# Walking a minibinder across a DUF2726 domain

The target is a DUF2726 domain-containing protein from Ruminococcus, and the binder is a 65-residue minibinder. Every structure and every binding effect described here is a computed prediction, not a laboratory measurement.

Target sequence: MNNTYNPLPQYKQMQYINTYGFYPYKERKLLTNNEYRFYYNLVQLADKYNLSVQVKMRLADIIEVDKCKITNQEYMSYFGKIKSKHIDFVLTHKYTMQMIAAIELDDKSHEKQKRIERDAFVNNALTAAGIDFIRSYNFNINSLEPILIYILRKKNIIK

Starting design: MEIKEEAREKLDELMELDEEGKLSAKVLFLFLKAFAKEFGIEYYASNSFSEEDYKEAFKKFKKRR

Computed backbone of the complex, before any changes:
């Protein structure tokens, strides 16, 4: 007679168990390979203009619902629309942390109608909050620089 | 592709004029918005311009008279 009560090896169970409970969590990569290739080039561009690159920022950490314009009931609805969304990259000024622009890297693989509606929401929410937004469908950073220069001039950060 | 090459040449010309101070920020923005799409980029500025502004700026961008 054998027992099948313990399906996992002890060493695997001990990795996730401590005096406070069971914690079955493991590391994941922050960026995919494609996201990292874009990030690497973006950092070099950002350094040229004294900017820093932030990755995987929560949308709710970038914008907030304007409570003066809505009711309490409406607040929960609008907060619900941003609470679980992230932006791939955000440019901030290196020394002041001023928000410069939000950047999404979109590979356009497939997700037709839902992606179109989601993209429109993020576009409109960021621009309404006064945040310039760039959606890139490829990894060509060279086309990004003229747009960045325009944004920096508009914000009076460069001449 | 041919379209992208022509668009890049126009962008380079625009940036030269901007460095010389010969372009308004409005004209530059509207051109960058239209041009960036040719390079697989969409730009959504926080201070939007109307469609009438776009048409006017595009006419001025043709530059030679």
């Amino acid at each position: 007679m054998n027992n099948t009560y313990n399906p996992l090896p002890q060493y695997k169970q001990m990795q996730y168990i401590n005096t406070y409970g069971f914690y079955p969590y493991k590391e994941r990569k922050l960026l995919t390979n494609n996201e990292y290739r874009f990030y690497y080039n973006l950092v070099q561009l950002a350094d040229k203009y004294n900017l820093s690159v932030q990755v995987k920022m929560r949308l709710a950490d970038i914008i907030e619902v304007d409570k003066c314009k809505i009711t309490n009931q409406e607040y929960m609805s609008y907060f619900g629309k941003i609470k679980s969304k992230h932006i791939d990259f955000v440019l901030t000024h290196k020394y002041t942390m001023q928000m410069i622009a939000a950047i999404e890297l979109d590979d356009k693989s497939h997700e037709k109608q839902k992606r179109i509606e989601r993209d429109a929401f993020v576009n409109n929410a960021l621009t309404a909050a006064g945040i310039d937004f760039i959606r890139s469908y490829n990894f060509n950073i060279n086309s990004l620089e003229p747009i960045l220069i325009y944004i920096l001039r508009k914000k009076n950060i460069i001449k | 592709m041919e379209i992208k090459e022509e668009a890049r040449e126009k962008l380079d010309e625009l940036m030269e004029l901007d460095e010389e101070g010969k372009l308004s920020a409005k004209v530059l923005f509207l051109f960058l918005k239209a041009f960036a799409k040719e390079f697989g980029i969409e730009y959504y500025a926080s201070n939007s311009f109307s469609e009438e502004d776009y048409k006017e700026a595009f006419k001025k961008f043709k530059k030679r008279r």

The starting design sits on the target with two helices and a short strand. In helix 1, binder Leu11 packs on target Pro146, Met15 packs on Ile149, and Asp18 forms a salt bridge with Arg153. In helix 2, Leu28, Phe29 and Leu32 gather around target Tyr150, while Phe39 lies by Ser143. The binder strand, residues 41 to 44, pairs through its backbone with target Arg135 and Phe133, extending the target's sheet. Binder Tyr43 and Tyr44 also hydrogen bond to target Asp132 and Asn123. Each mutant below is compared with the incumbent, the best design so far.

Mutant 1 is F39N, near the end of helix 2. Here F39N is predicted to raise binding, and it becomes the incumbent. Phe39 packs on target Ser143, and its backbone hydrogen bonds to Asn138. Asn39 keeps both contacts and adds a hydrogen bond to Ser143. The likely reason is polarity: an amide can hydrogen bond to a serine, and a phenyl ring cannot.

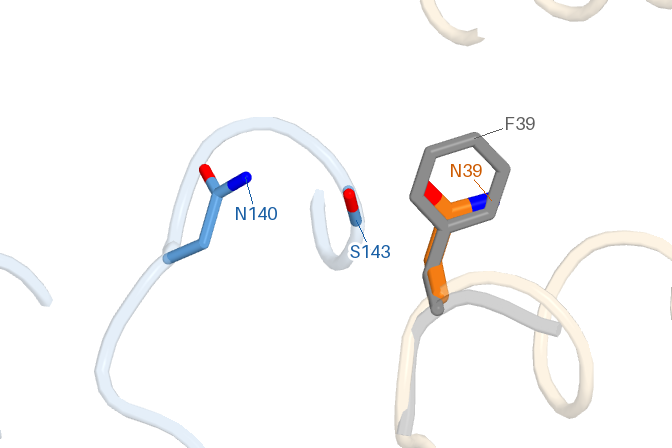
Close-up of F39N, with the old side chain in gray, the new one in orange and target residues Asn140 and Ser143 in blue. In every panel, a dashed line is a polar contact in that particular model; only those that persist from model to model count as bonds in the text.

Mutant 2 is E19K/F35Y/S46R, spanning helix 1, helix 2 and the loop after the strand. Its predicted affinity is improved over the incumbent, so all three substitutions carry forward. Lys19 packs on target Arg153 despite their like charges. Tyr35 keeps Phe35's packing on Pro146 but not that on Ser143. Arg46 gives up Ser46's backbone hydrogen bond to Asp132 and gains a side-chain hydrogen bond to the backbone of Ala128. Arginine's longer, polar side chain may help here, but the three effects cannot be separated.

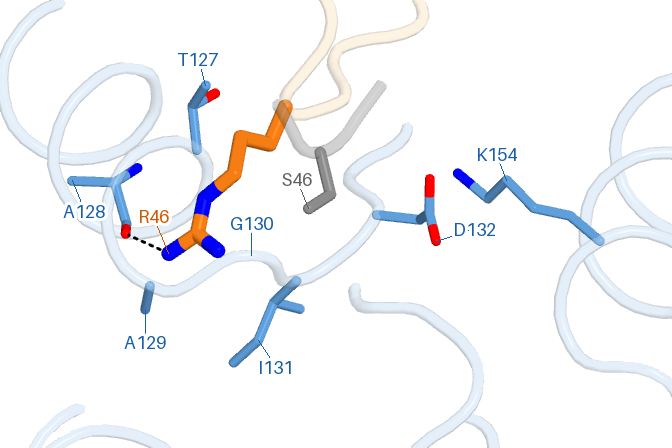
Close-up of S46R, with target residues Ala128, Gly130 and Asp132 among those drawn.

Mutant 3 is N47D, in the same loop. With the incumbent as the point of comparison, the predicted outcome is a wash, and Asn47 stays. Neither Asn47 nor Asp47 holds a steady contact with the target, which probably explains why the added negative charge matters so little.

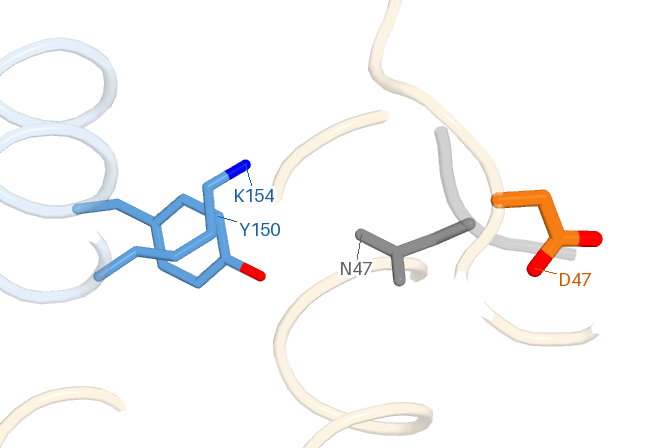
Close-up of N47D, with target residues Tyr150 and Lys154 drawn.

Mutant 4 is L28F/Y43F, one substitution in helix 2 and one in the strand. Here the pair is predicted to lower binding, and neither is kept. Phe28 still packs on target Tyr150, as Leu28 does. Phe43 keeps the packing on Ile147, Tyr150 and Ile151 but loses the hydrogen bond to Asp132. The missing hydroxyl offers a plausible reason, though the paired edits leave the blame unassigned.

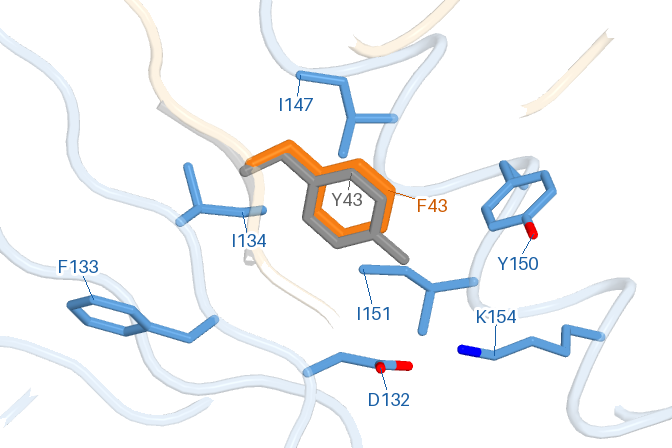
Close-up of Y43F, with target residues Asp132, Ile147, Tyr150 and Ile151 among those drawn.

Mutant 5 is L11F/N39H/E42V, touching both helices and the strand. Predicted affinity is greatly diminished versus the incumbent, which stands. Phe11 still packs on target Pro146. His39 loses the hydrogen bond to Ser143, and Val42 keeps its backbone pairing with Arg135 but loses Glu42's hydrogen bond to, and packing on, Tyr137. Valine cannot replace a carboxylate's polar contact, which may contribute, but no single substitution can be held responsible.

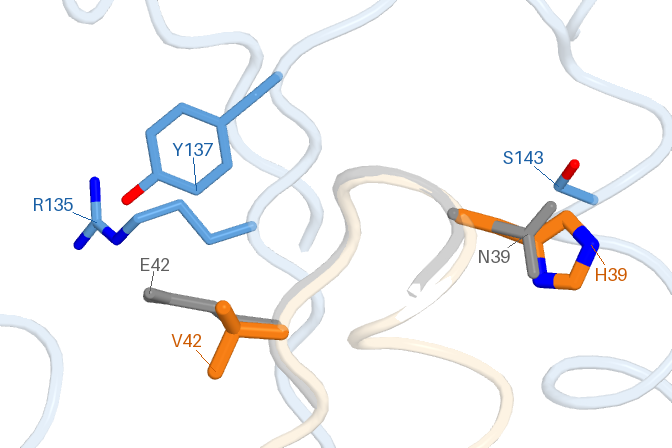
Close-up of E42V and N39H, with target residues Arg135, Tyr137 and Ser143 drawn.

Mutant 6 is E42P, a single change in the middle of the binder strand. The predicted outcome, set against the incumbent, is a large loss, and Glu42 stays. Glu42 pairs backbone to backbone with target Arg135 and reaches Tyr137 with its side chain. With Pro42, the model no longer places this residue reliably. Proline's ring closes onto its own backbone and removes the N–H found in other residues, so it is probably a poor fit for a paired strand.

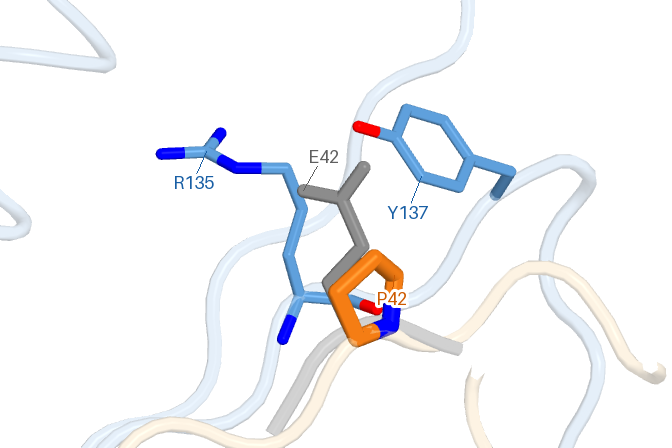
Close-up of E42P, with target residues Arg135 and Tyr137 drawn.

Mutant 7 is L11A/D12F, two neighbours in helix 1. Here the pair is predicted to raise binding, and both substitutions join the incumbent. Ala11 still packs on target Pro146, as Leu11 does. Asp12 has no steady contact, whereas Phe12 packs on Pro146 and Ile149. Elsewhere, binder Glu16 gains a salt bridge with Arg153, while Lys19 loses its packing there. Replacing a charge with a large nonpolar ring beside proline and isoleucine likely helps, though L11A is not tested apart from it.

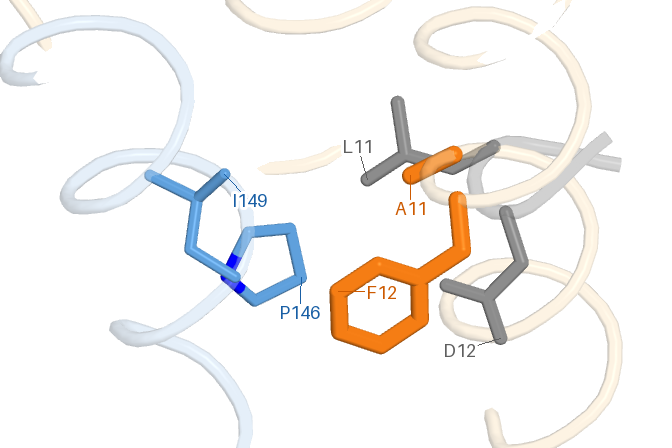
Close-up of L11A and D12F, with target residues Pro146 and Ile149 drawn.

Mutant 8 is A7L/G40S, one substitution early in helix 1 and one in the loop before the strand. Its predicted affinity is improved over the incumbent, and both changes are carried forward. Neither Ala7 nor Leu7 has a steady target contact. Residue 40 pairs backbone to backbone with target Tyr137 as glycine and as serine. The contacts therefore do not explain the gain.

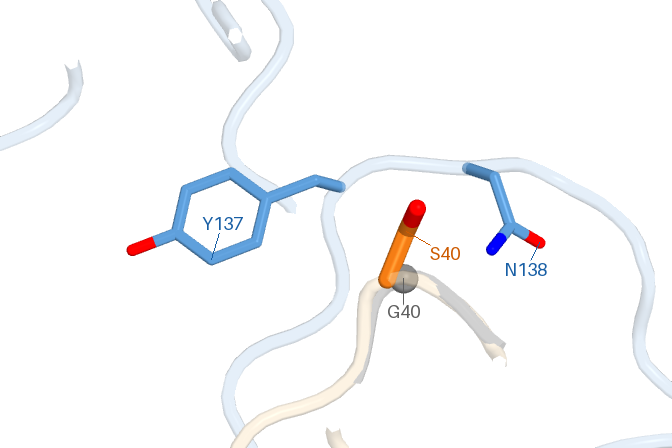
Close-up of G40S, with target residues Tyr137 and Asn138 drawn.

Mutant 9 is S40G/I41M, at the start of the strand. Measured against the incumbent, the predicted outcome is a large loss, and both residues stay as they were. Ile41 packs on target Ser136, Ser143 and Leu144; Met41 has no steady contact, and Gly40 loses its pairing with Tyr137. The whole pose shifts, and Met15 and Asn39 lose contacts as well. Methionine is nonpolar like isoleucine, so polarity alone does not account for this.

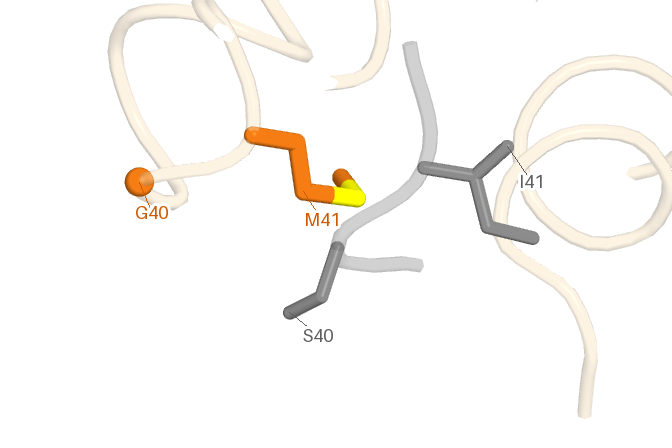
Close-up of I41M and S40G, with the old binder laid onto the new pose and no target residue close enough to be drawn.

Mutant 10 is R8G, in helix 1. Here R8G is predicted to lower binding by a wide margin, and Arg8 is retained. Arg8 forms a salt bridge with target Glu145, and its side chain hydrogen bonds to the backbone of Asn142. Gly8 has neither contact. The probable reason is simple: glycine has no side chain with which to offer a positive charge.

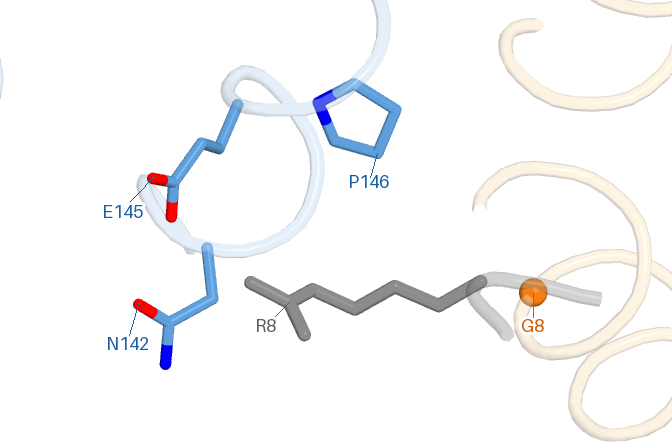
Close-up of R8G, with target residues Asn142, Glu145 and Pro146 drawn.

Mutant 11 is S40G, now made alone. Predicted affinity is retained from the incumbent, and Ser40 stays. Gly40 keeps the backbone pairing with target Tyr137, so the serine side chain seems to matter little. This points to I41M, or its combination with S40G, as the source of mutant 9's loss. It also hints that A7L carries much of mutant 8's gain, although A7L is never tested alone.

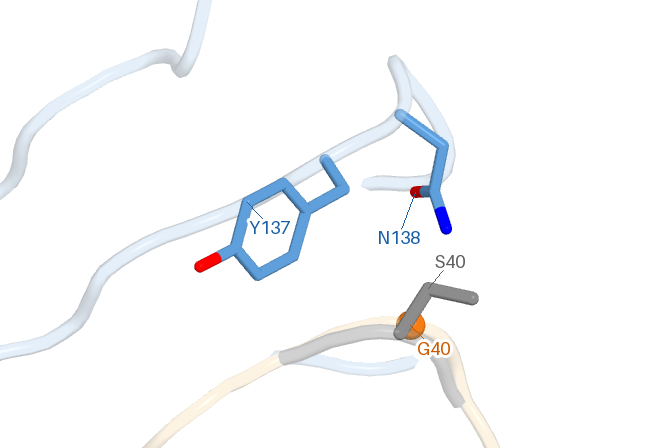
Close-up of S40G, with target residues Tyr137 and Asn138 drawn.

Mutant 12 is A11S/Y35F/Y43F. Compared with the incumbent, the predicted outcome is a loss, and none of the three is adopted. Ser11 keeps the packing on target Pro146. Phe35 loses Tyr35's hydrogen bond to the backbone of Ser143 and its packing on Ile147. Phe43 loses hydrogen bonds to Asp132 and Lys154. Two missing hydroxyls plausibly weaken the interface, but their shares cannot be told apart.

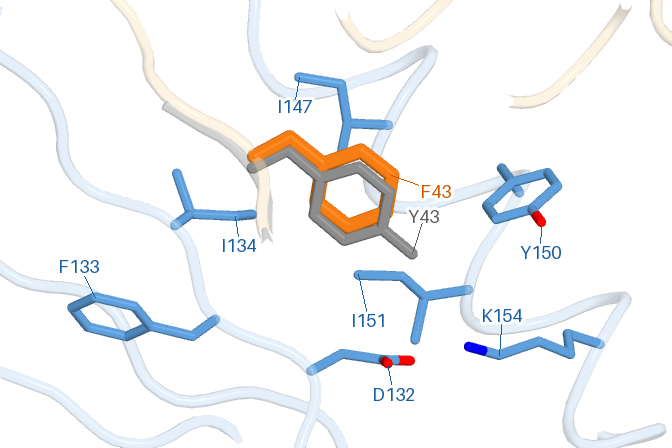
Close-up of Y43F, with target residues Asp132, Ile147, Tyr150 and Lys154 among those drawn.

Mutant 13 is M15L, in helix 1. Here M15L is predicted to keep binding steady, and Met15 remains. Leu15 holds the same packing on target Pro146, Ile149 and Tyr150, and the same backbone hydrogen bond to Arg153. Both side chains are nonpolar and of similar size, which probably makes them interchangeable here.

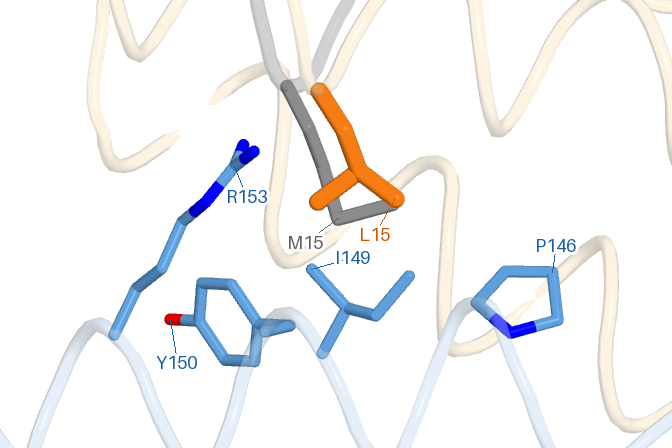
Close-up of M15L, with target residues Pro146, Ile149, Tyr150 and Arg153 drawn.

Mutant 14 is S40G/A45S, on either side of the strand. Predicted affinity is again retained from the incumbent, which is unchanged. Gly40 keeps its pairing with target Tyr137. Ser45 gains hydrogen bonds to Asp132 and Lys154, where Ala45 makes only marginal contact. The new polar contacts bring no predicted benefit, and the contacts do not say why.

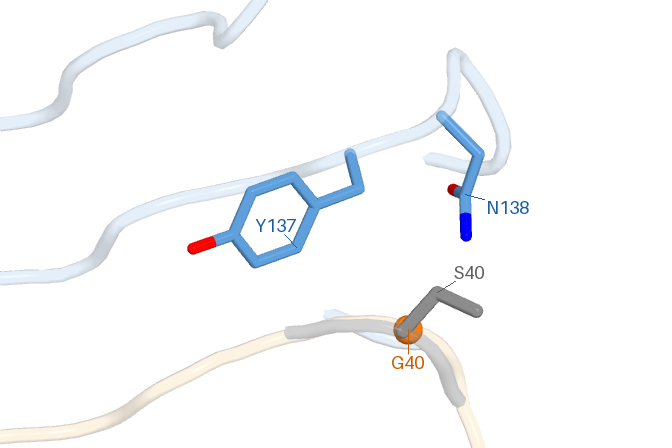
Close-up of S40G, with target residues Tyr137 and Asn138 drawn.

Mutant 15 is N47D, now made in the current incumbent. The predicted outcome is a wash, and Asn47 stays. As in mutant 3, neither side chain has a steady target contact, so the change in charge probably has little to act on.

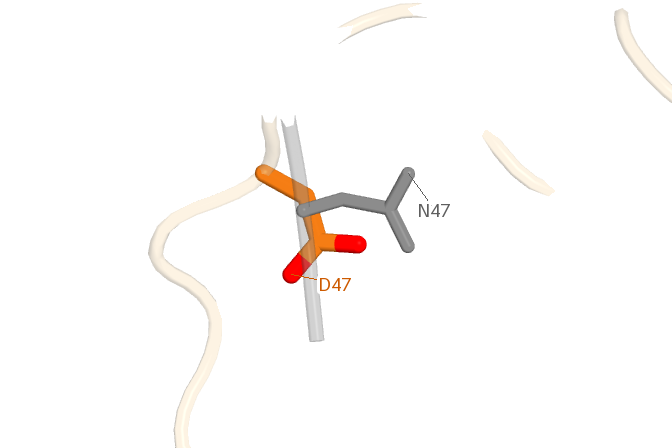
Close-up of N47D, with no target residue close enough to be drawn.

Mutant 16 is A34L/S40G. Here the pair is predicted to hold binding steady, and the incumbent stands. Neither Ala34 nor Leu34 has a steady target contact, and Gly40 keeps its backbone pairing with Tyr137. Extra nonpolar bulk at position 34 likely finds nothing on the target to pack against.

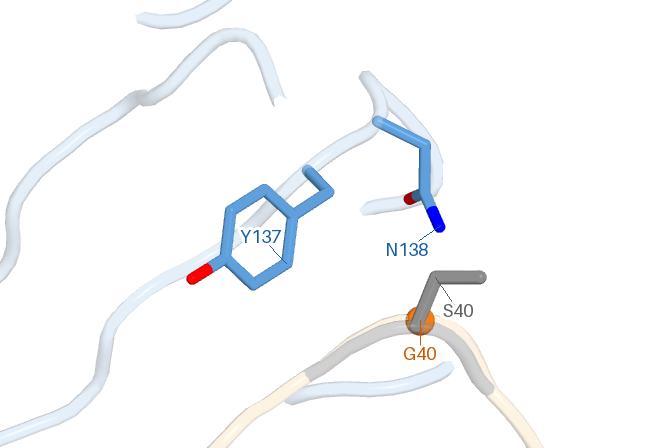
Close-up of S40G, with target residues Tyr137 and Asn138 drawn.

The best design overall is therefore mutant 8, which carries A7L, R-retaining helix 1 changes L11A/D12F/E19K, then F35Y, F39N, G40S and S46R. It is predicted to bind far better than the starting design.

Final design: MEIKEELREKAFELMELDKEGKLSAKVLFLFLKAYAKENSIEYYARNSFSEEDYKEAFKKFKKRR

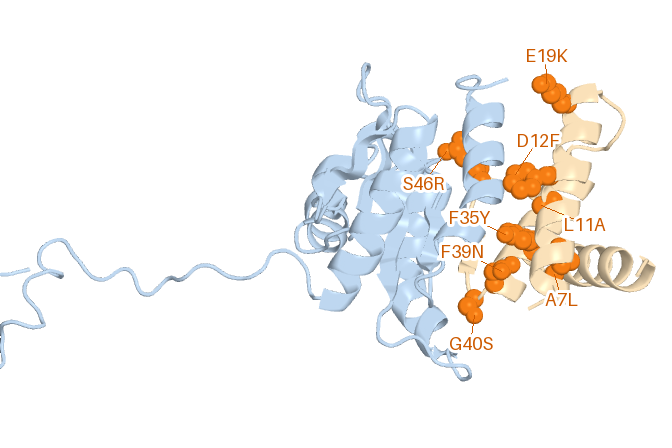
The whole final complex, with the target in pale blue, the binder in pale orange and the side chains that differ from the start as orange spheres.

What this target wants, as far as the predictions show, is a nonpolar helix face, an intact edge strand and a few well-placed polar groups. Along target Pro146, Ile149 and Tyr150, they favor nonpolar side chains: Phe12, Met15 or Leu15, and Leu28. Position 11 tolerates alanine, while phenylalanine and serine appear there only in losing combinations.

Around that face, the predictions favor a positive charge at position 8 to meet Glu145, and Glu16 is well placed for Arg153. At position 39, asparagine suits Ser143 better than phenylalanine does. Tyrosine looks preferable to phenylalanine at position 43, and perhaps at 35, though neither hydroxyl is isolated. Arg46 arrives within a winning trio, so its own worth is uncertain.

In the strand, the predictions favor keeping Ile41 and Glu42. Proline at 42 is the clearest thing to avoid; valine at 42 and methionine at 41 also look risky, but each was tried only alongside other changes. Position 40 accepts glycine or serine while its backbone pairing with Tyr137 holds. Position 47, which has no steady target contact, offers little to gain from a change of charge.